The target was the bacterial large ribosomal subunit protein bL21.

Target sequence: MYAVLKTGGKQYKVAEGDVIQVEKVEGNVGDTVTLDQVLLVGADEDIQVGSPLVSGSAVTAEIVEQFKDKKILVFKKRRRKNYRRKNGHRQMVTRLKITGISK

Starting minibinder sequence: SYHEFLVDFYIRFLDALDDDEDYEERTRAFSVVIKEALKGDKRGIRRAIRLLRRMEDRMSEDLREIIRELIRFLERQLQ

A model of the two together, with the target as the first chain:
């Protein structure tokens, strides 16, 4: 079973036990968070696509780390549309362990 | 597999989509395409292709390429 979730303006395909890095989610290490922006839930051939969100679906995750991402010196890379988050002057990231997918 | 390719196309489209005023409408429109294609029958695939062609004109070049690639993929499924 897997889900596609949206957080921090990005999409992640996740299954239980996966570890992902997302834009900062408030909380302390060890806290459980609920990610309710679920776009799709799949189990083998049974795929449920939302319109755009799957109603009543959520992904639970545990915060395993809160840290700053390393700065990258980028002269020749440009962000299109300046789509960075409003808080982007410090790139805070949250490492989440996916603990469950509810549909 | 067919279903896995469709999910990958959906993720690719969402990743290429700007978070602007059209985001919700375009995401909803593409979700309908994916739902029709996931039915797996020829009628659903033809409807998905028709919807994709209507979307193409108002998309950025990056999004249009994803749409065209998906159309080609779906057309091969009708063969």
């Amino acid at each position: 079973m897997y889900a596609v979730l949206k957080t921090g303006g990005k999409q992640y395909k996740v299954a239980e036990g996966d570890v992902i890095q997302v834009e900062k989610v408030e909380g302390n290490v060890g806290d459980t968070v609920t990610l309710d922006q679920v776009l799709l839930v799949g189990a083998d051939e049974d795929i449920q696509v939302g319109s755009p969100l799957v109603s009543g679906s959520a992904v639970t995750a545990e915060i395993v780390e809160q840290f700053k991402d390393k700065k990258i010196l980028v002269f020749k890379k440009r962000r299109r549309k300046n789509y960075r988050r409003k808080n982007g002057h410090r790139q805070m990231v949250t490492r989440l362990k996916i603990t469950g997918i509810s549909k | 597999s067919y279903h896995e390719f469709l999910v990958d196309f959906y993720i690719r489209f969402l990743d290429a989509l700007d978070d602007d005023e059209d985001y919700e409408e375009r995401t909803r429109a593409f979700s309908v395409v994916i739902k029709e294609a996931l039915k797996g029958d020829k009628r659903g695939i033809r409807r998905a292709i028709r919807l994709l062609r209507r979307m193409e004109d108002r998309m950025s070049e990056d999004l249009r390429e994803i749409i065209r690639e998906l159309i080609r993929f779906l057309e091969r499924q009708l063969q």

Structures and outcomes alike were computed rather than measured, with each effect judged by comparing predicted interfaces.

## Design 1: positions 23 and 27

The binder replacements Y23E and T27W, both in helix 2, were predicted to destabilize the complex. Glu23 traded tyrosine's packing and hydrogen bond with target Lys6 for a salt bridge, while Trp27 reached target Leu39 as well as Pro52. Nearby, binder Ser31 lost its hydrogen bond to the backbone of target Gly50, perhaps a cost of accommodating tryptophan. The starting design remained the incumbent.

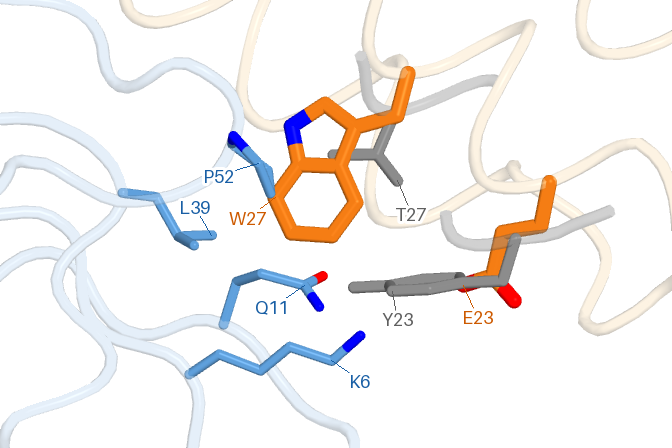
Y23E and T27W, with old side chains in gray, new ones in orange, and target Lys6, Gln11, Leu39 and Pro52 in blue. Dashes in these pictures mark polar contacts in a single prediction; the text counts only contacts that most of the models share.

## Design 2: positions 14 and 35

Pairing L14Y in helix 1 with K35M in helix 2 brought a large predicted destabilization. Leu14 had rested against target Gln11, and Lys35 had touched target Val49 while hydrogen bonding to Ser51. The new binder could not be placed reliably, so crowding by tyrosine and the loss of lysine's amino group were only possible explanations.

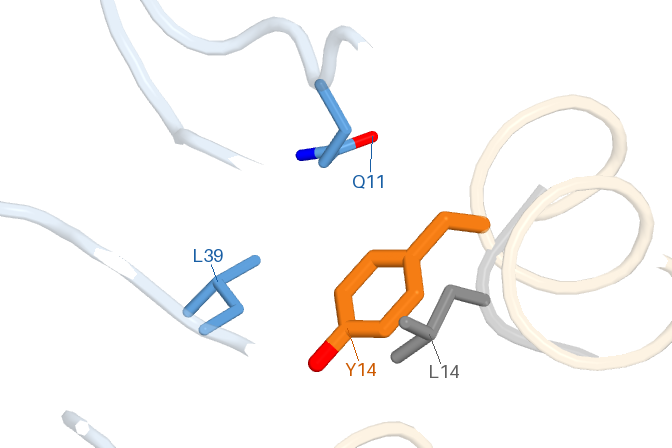
L14Y beside target Gln11 and Leu39.

## Design 3: positions 3 and 27

H3K and T27V together were predicted to stabilize the complex, and this design became the incumbent. In helix 1, Lys3 kept histidine's contact with target Ile47 and also engaged Glu45 through packing, a salt bridge and a backbone hydrogen bond. Val27 met target Pro52 as threonine had, but with a methyl group in place of the hydroxyl. Both the charge pairing and the more hydrophobic contact could have helped.

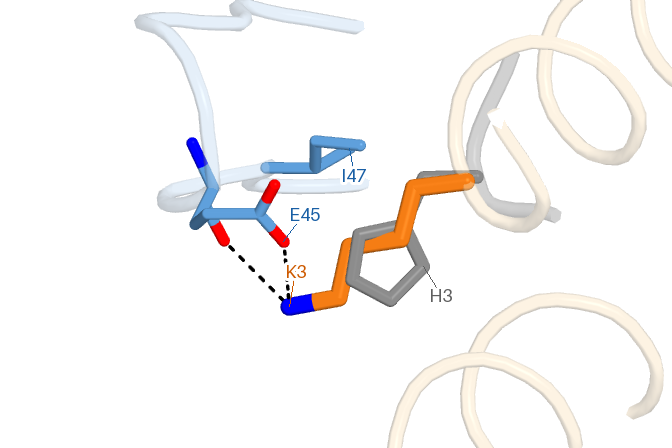
H3K with target Glu45 and Ile47.

## Design 4: positions 15 and 38

With D15Y and L38I, predicted stability hardly moved, and the incumbent stayed. Asp15 in helix 1 had used its backbone to hydrogen bond with target Gln11; tyrosine lay against that residue and bonded to the backbone of target Lys13. In helix 2, Ile38 preserved leucine's contact with target Ile47. Binder Lys3 lost its salt bridge, possibly cancelling any gain.

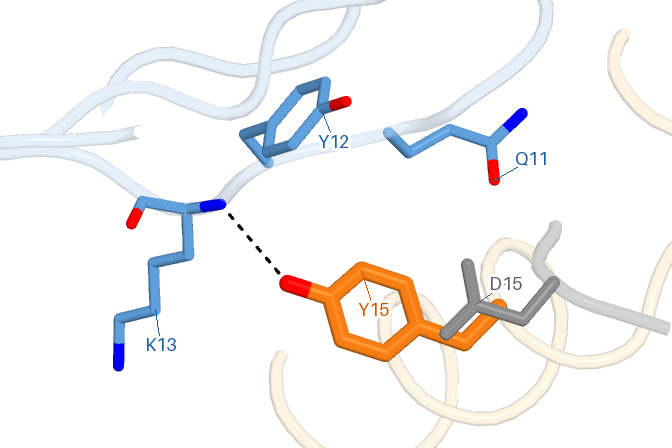
D15Y alongside target Gln11, Tyr12 and Lys13.

## Design 5: positions 14 and 38

The combination of L14M and L38V was predicted to destabilize the complex. Leu14 had contacted both Gln11 and Leu39 on the target, whereas methionine held only Gln11. Val38 still reached target Ile47, but binder Val7 and Tyr10 lost touch with target Ile47 and Val49, respectively. Although Tyr10 picked up target Leu39, the hydrophobic fit seemed looser overall.

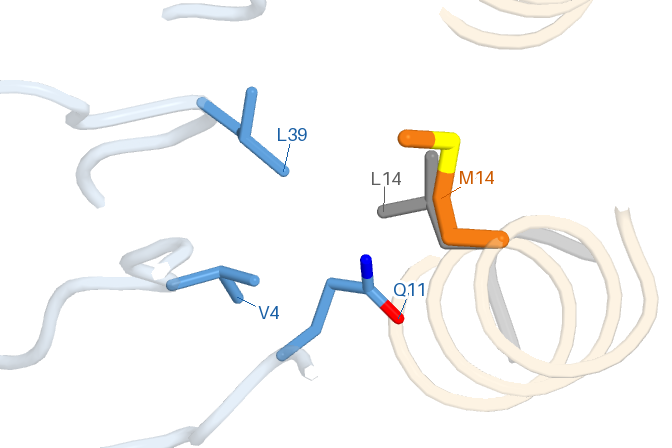
L14M among target Val4, Gln11 and Leu39.

## Design 6: positions 7 and 31

V7I and S31W were predicted to destabilize the complex severely. In helix 1, Val7 had touched target Tyr2, Leu40 and Ile47; isoleucine retained only Tyr2. In helix 2, Trp31 exchanged serine's hydrogen bond to target Gly50 for packing against Leu40 and Val49. The binder shifted, and its Lys3 lost its polar links to target Glu45, suggesting that the added bulk did not fit the original arrangement.

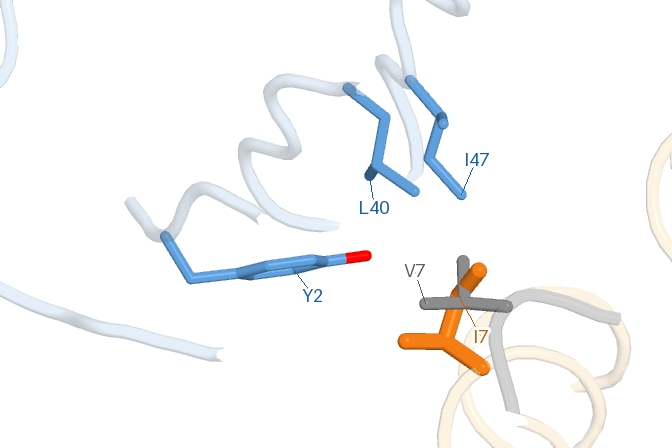
V7I near target Tyr2, Leu40 and Ile47.

## Design 7: positions 11 and 38

Introducing I11D with L38F strongly destabilized the modelled complex. Ile11 in helix 1 had nestled against target Val4 and Lys13, and Leu38 against target Ile47. No dependable binding arrangement emerged afterward. Putting a charge beside a valine could have been costly, as could the rigid phenyl ring, but the two effects were not separable.

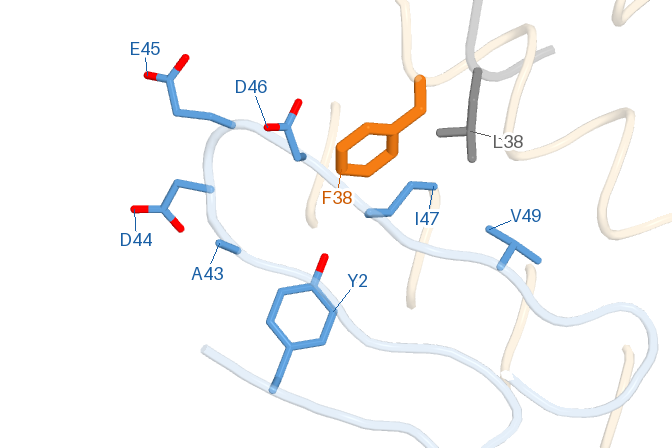
L38F with target Tyr2, Ala43 through Ile47, and Val49.

## Design 8: positions 23 and 24

For Y23H with E24D, the prediction was a less stable complex. Tyr23 had packed against target Lys6, which the smaller histidine only grazed. Next door in helix 2, shortening Glu24 to aspartate removed an already faint contact with target Pro52. Both side chains appeared to fall short of the surface here.

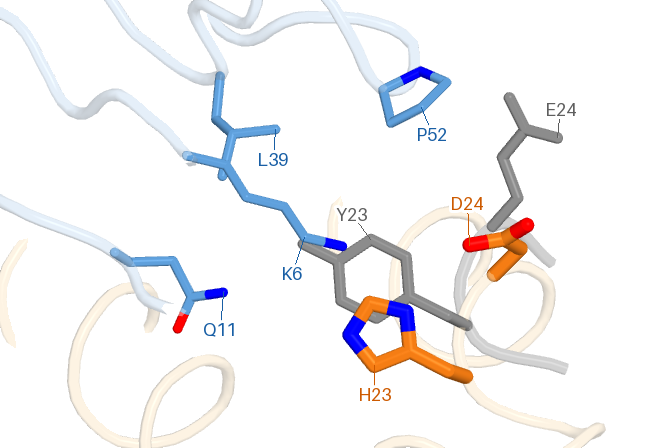
Y23H and E24D with target Lys6, Gln11, Leu39 and Pro52.

## Design 9: positions 15 and 34

The replacements D15E and I34M were predicted to stabilize the complex, and both were carried forward. Ile34 in helix 2 had scarcely reached target Val49, whereas the longer, flexible methionine settled against it. Position 15 lost its backbone hydrogen bond to target Gln11 and only brushed that residue. The new hydrophobic contact offered a plausible explanation, though neither replacement was tested alone.

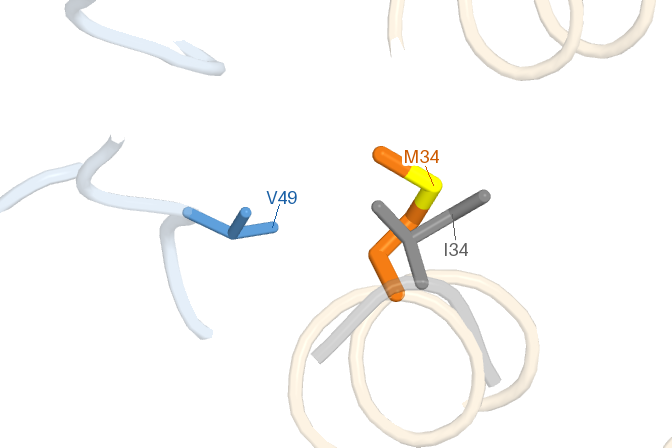
I34M next to target Val49.

## Design 10: positions 24 and 27

E24I and V27K produced a steep drop in predicted stability. Both original residues had leaned on target Pro52. Ile24 made no lasting contact, while Lys27 touched target Leu39 and Pro52 and hydrogen bonded to the backbones of Gly50 and Pro52. Those bonds may not have repaid the cost of drawing a charge out of water into a largely nonpolar patch.

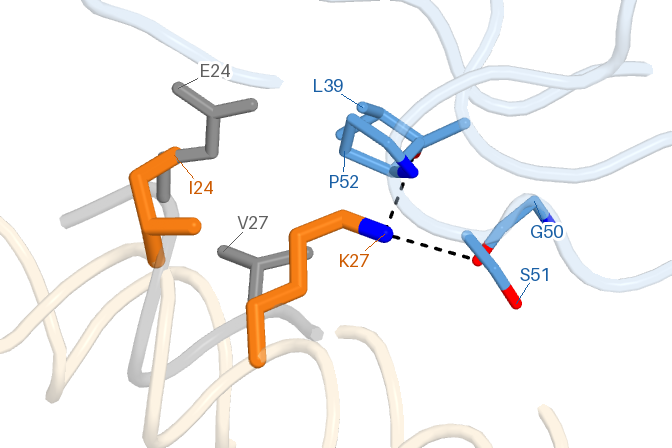
V27K and E24I beside target Leu39, Gly50, Ser51 and Pro52.

## Design 11: positions 23 and 27

Y23L plus V27I was predicted to destabilize the complex. Leucine, lacking tyrosine's ring and hydroxyl, lost the hydrogen bond to target Gln11 and most of the contact with Lys6. Ile27 still met target Pro52, but binder Glu24 no longer did, and binder Asp19 lost its salt bridge to target Lys6. The disturbance thus seemed to spread to neighboring residues.

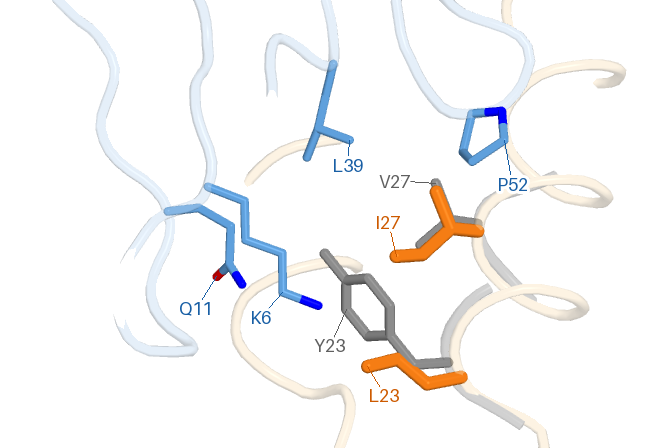
Y23L and V27I near target Lys6, Gln11, Leu39 and Pro52.

## Design 12: positions 11 and 23

Together, I11M and Y23W were predicted to stabilize the complex, giving a new incumbent. Met11 kept isoleucine's partners, target Val4 and Lys13. Trp23 gave up the hydrogen bond to target Gln11 but spanned both Lys6 and Leu39. The broader ring, the more adaptable methionine or both apparently outweighed the contacts that binder Val7 and Tyr10 lost with target Leu40 and Val49.

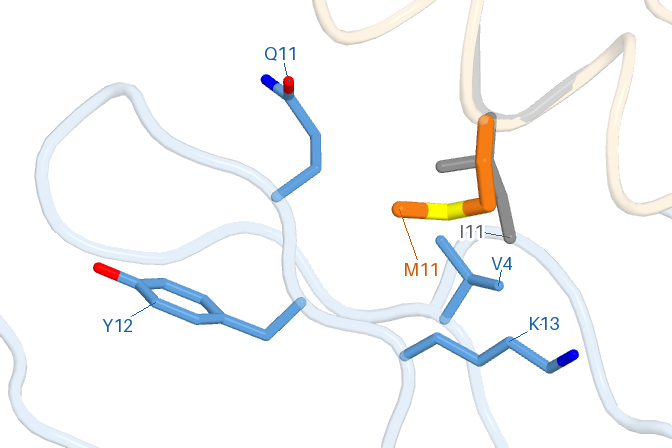
I11M with target Val4, Gln11, Tyr12 and Lys13.

## Design 13: positions 24 and 31

E24D and S31A left predicted stability essentially unchanged and were not kept. Asp24 withdrew to the fringe of target Pro52, and alanine could not make serine's hydrogen bond to target Gly50. Fresh packing by binder Tyr10, Trp23 and Arg28, against target Leu39, Pro52 and Ser51 respectively, may have compensated.

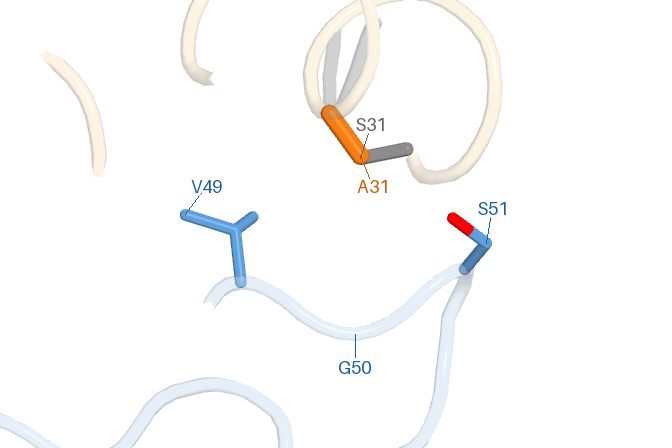
S31A beside target Val49, Gly50 and Ser51.

## Design 14: positions 23 and 24

The pair W23F and E24D was predicted neither to stabilize nor to destabilize the complex, so the incumbent held. Phe23 stayed against target Lys6 but gave up Leu39, and Asp24 maintained contact with target Pro52. Binder Tyr10 now packed against target Leu39 and bonded to its backbone, perhaps making up for the smaller ring.

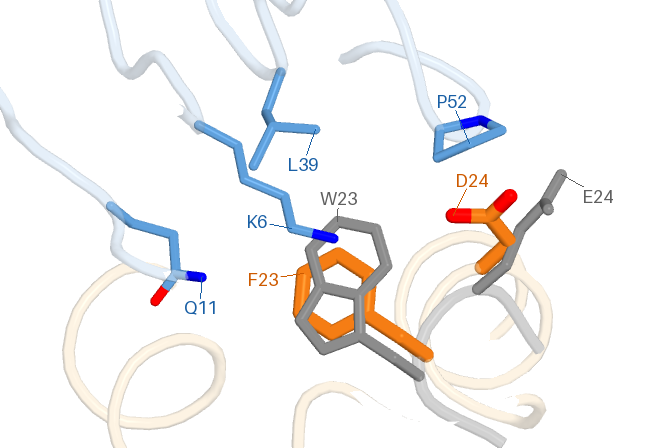
W23F and E24D among target Lys6, Gln11, Leu39 and Pro52.

## Design 15: positions 31 and 66

Combining S31A with I66V made no clear difference to predicted stability, and neither was adopted. Position 66, in helix 4, had no consistent target contact with either side chain. Ala31 again lost the bond to target Gly50 and merely skimmed the surface, suggesting that serine's hydroxyl was dispensable if the side chain stayed small.

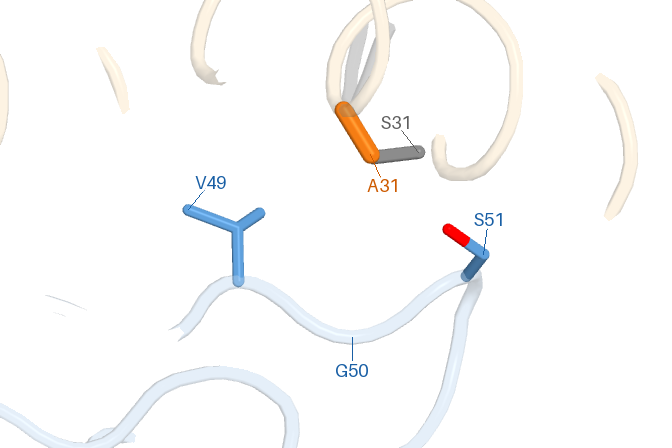
S31A with target Val49, Gly50 and Ser51.

## Design 16: positions 8 and 38

D8S and L38A were predicted to be neutral, leaving the incumbent in place. In helix 1, Ser8 lost only aspartate's marginal contact with target Lys13. Even alanine at position 38 still reached target Ile47, and binder Lys3 gained a salt bridge to target Asp46. Leucine's full length did not seem necessary here.

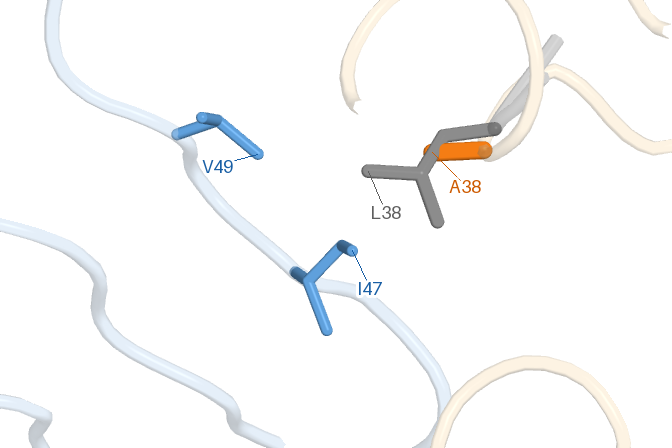
L38A near target Ile47 and Val49.

## Design 17: positions 35 and 75

After K35R and E75R, the modelled complex was about as stable as before, and the incumbent remained. Arg35 retained the hydrogen bond to target Ser51 and swapped lysine's packing against Val49 for bonds to the backbones of target Val49 and Gly50, apparently an even trade. Position 75 in helix 4 had no regular target partner with either charge.

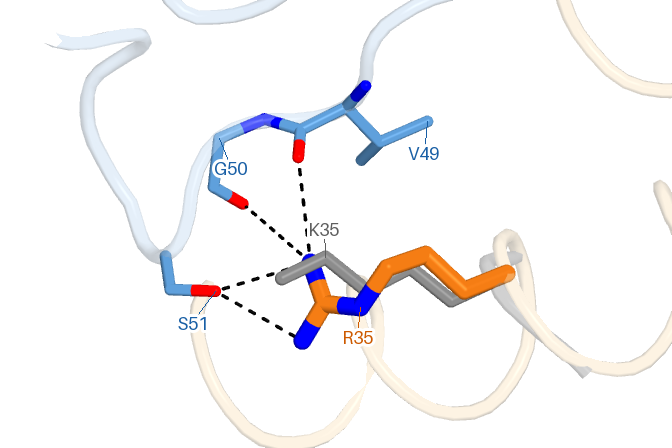
K35R alongside target Val49, Gly50 and Ser51.

## Design 18: positions 23 and 24

W23H with E24M had little predicted effect on stability and was not retained. His23 lost target Leu39 but packed against Lys6 and hydrogen bonded to Gln11, while Met24 took over glutamate's contact with target Pro52. Histidine was better seated than in design 8, so its fit probably depended on the surrounding residues.

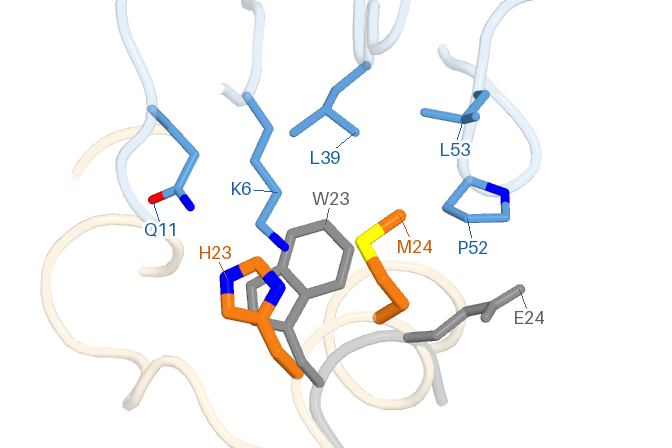
W23H and E24M with target Lys6, Gln11, Leu39, Pro52 and Leu53.

## Design 19: positions 7 and 38

V7Y and L38F were predicted to destabilize the complex greatly. Tyr7 kept valine's contact with target Lys13 but exchanged Tyr2 for Val4, and Phe38 touched target Val49 in addition to Ile47. These contacts did not explain so large a loss, although two added rings could have strained the fit.

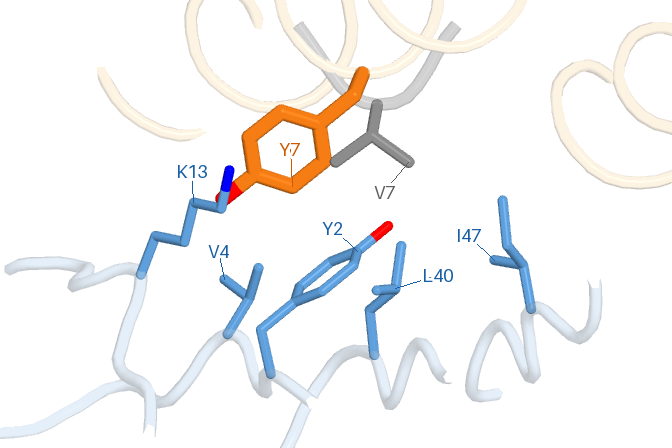
V7Y among target Tyr2, Val4, Lys13, Leu40 and Ile47.

## The resulting binder

Design 12 was the best overall, carrying H3K, I11M, D15E, Y23W, T27V and I34M. Its interface was modelled with confidence, and its complex was predicted to be far more stable than the starting one.

Final sequence: SYKEFLVDFYMRFLEALDDDEDWEERVRAFSVVMKEALKGDKRGIRRAIRLLRRMEDRMSEDLREIIRELIRFLERQLQ

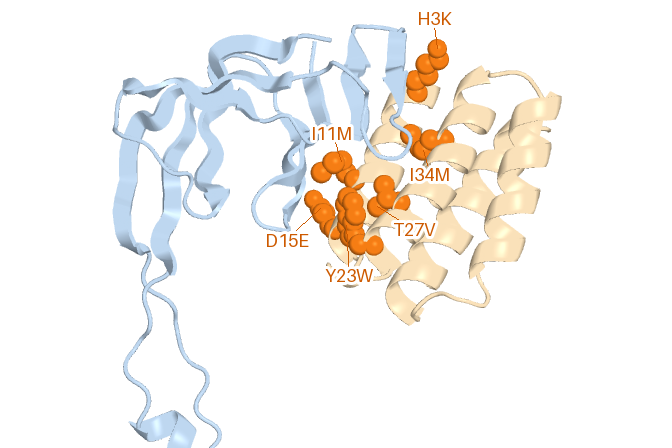
The whole final complex, with the target in pale blue, the binder in pale orange and side chains that differ from the start as orange spheres.

## What the target wanted

The predictions favored two helices laying nonpolar side chains across the target's strands, supported by charge pairs: binder Lys3 with target Glu45, and binder Asp19, in a loop, with target Lys6. Because replacements came in pairs, individual preferences remained inferences.

In helix 1, the favored set was a compact Val7 against target Tyr2, Tyr10 against target Leu40, a hydrophobic Met11 against target Val4 and Lys13, and Leu14 against target Gln11 and Leu39. In helix 2, it was an aromatic ring at position 23 over target Lys6, a small nonpolar Val27 on target Pro52, and serine or alanine at 31 beside target Gly50. Met34 reached target Val49, lysine or arginine at 35 bonded to target Ser51, and an aliphatic residue at 38 met target Ile47.

The predictions disfavored designs with extra bulk at binder positions 7, 14, 27 or 31, phenylalanine at 38, a charge at 11 or 27, or no ring at 23. They leaned toward side chains that reached the target without displacing their neighbors.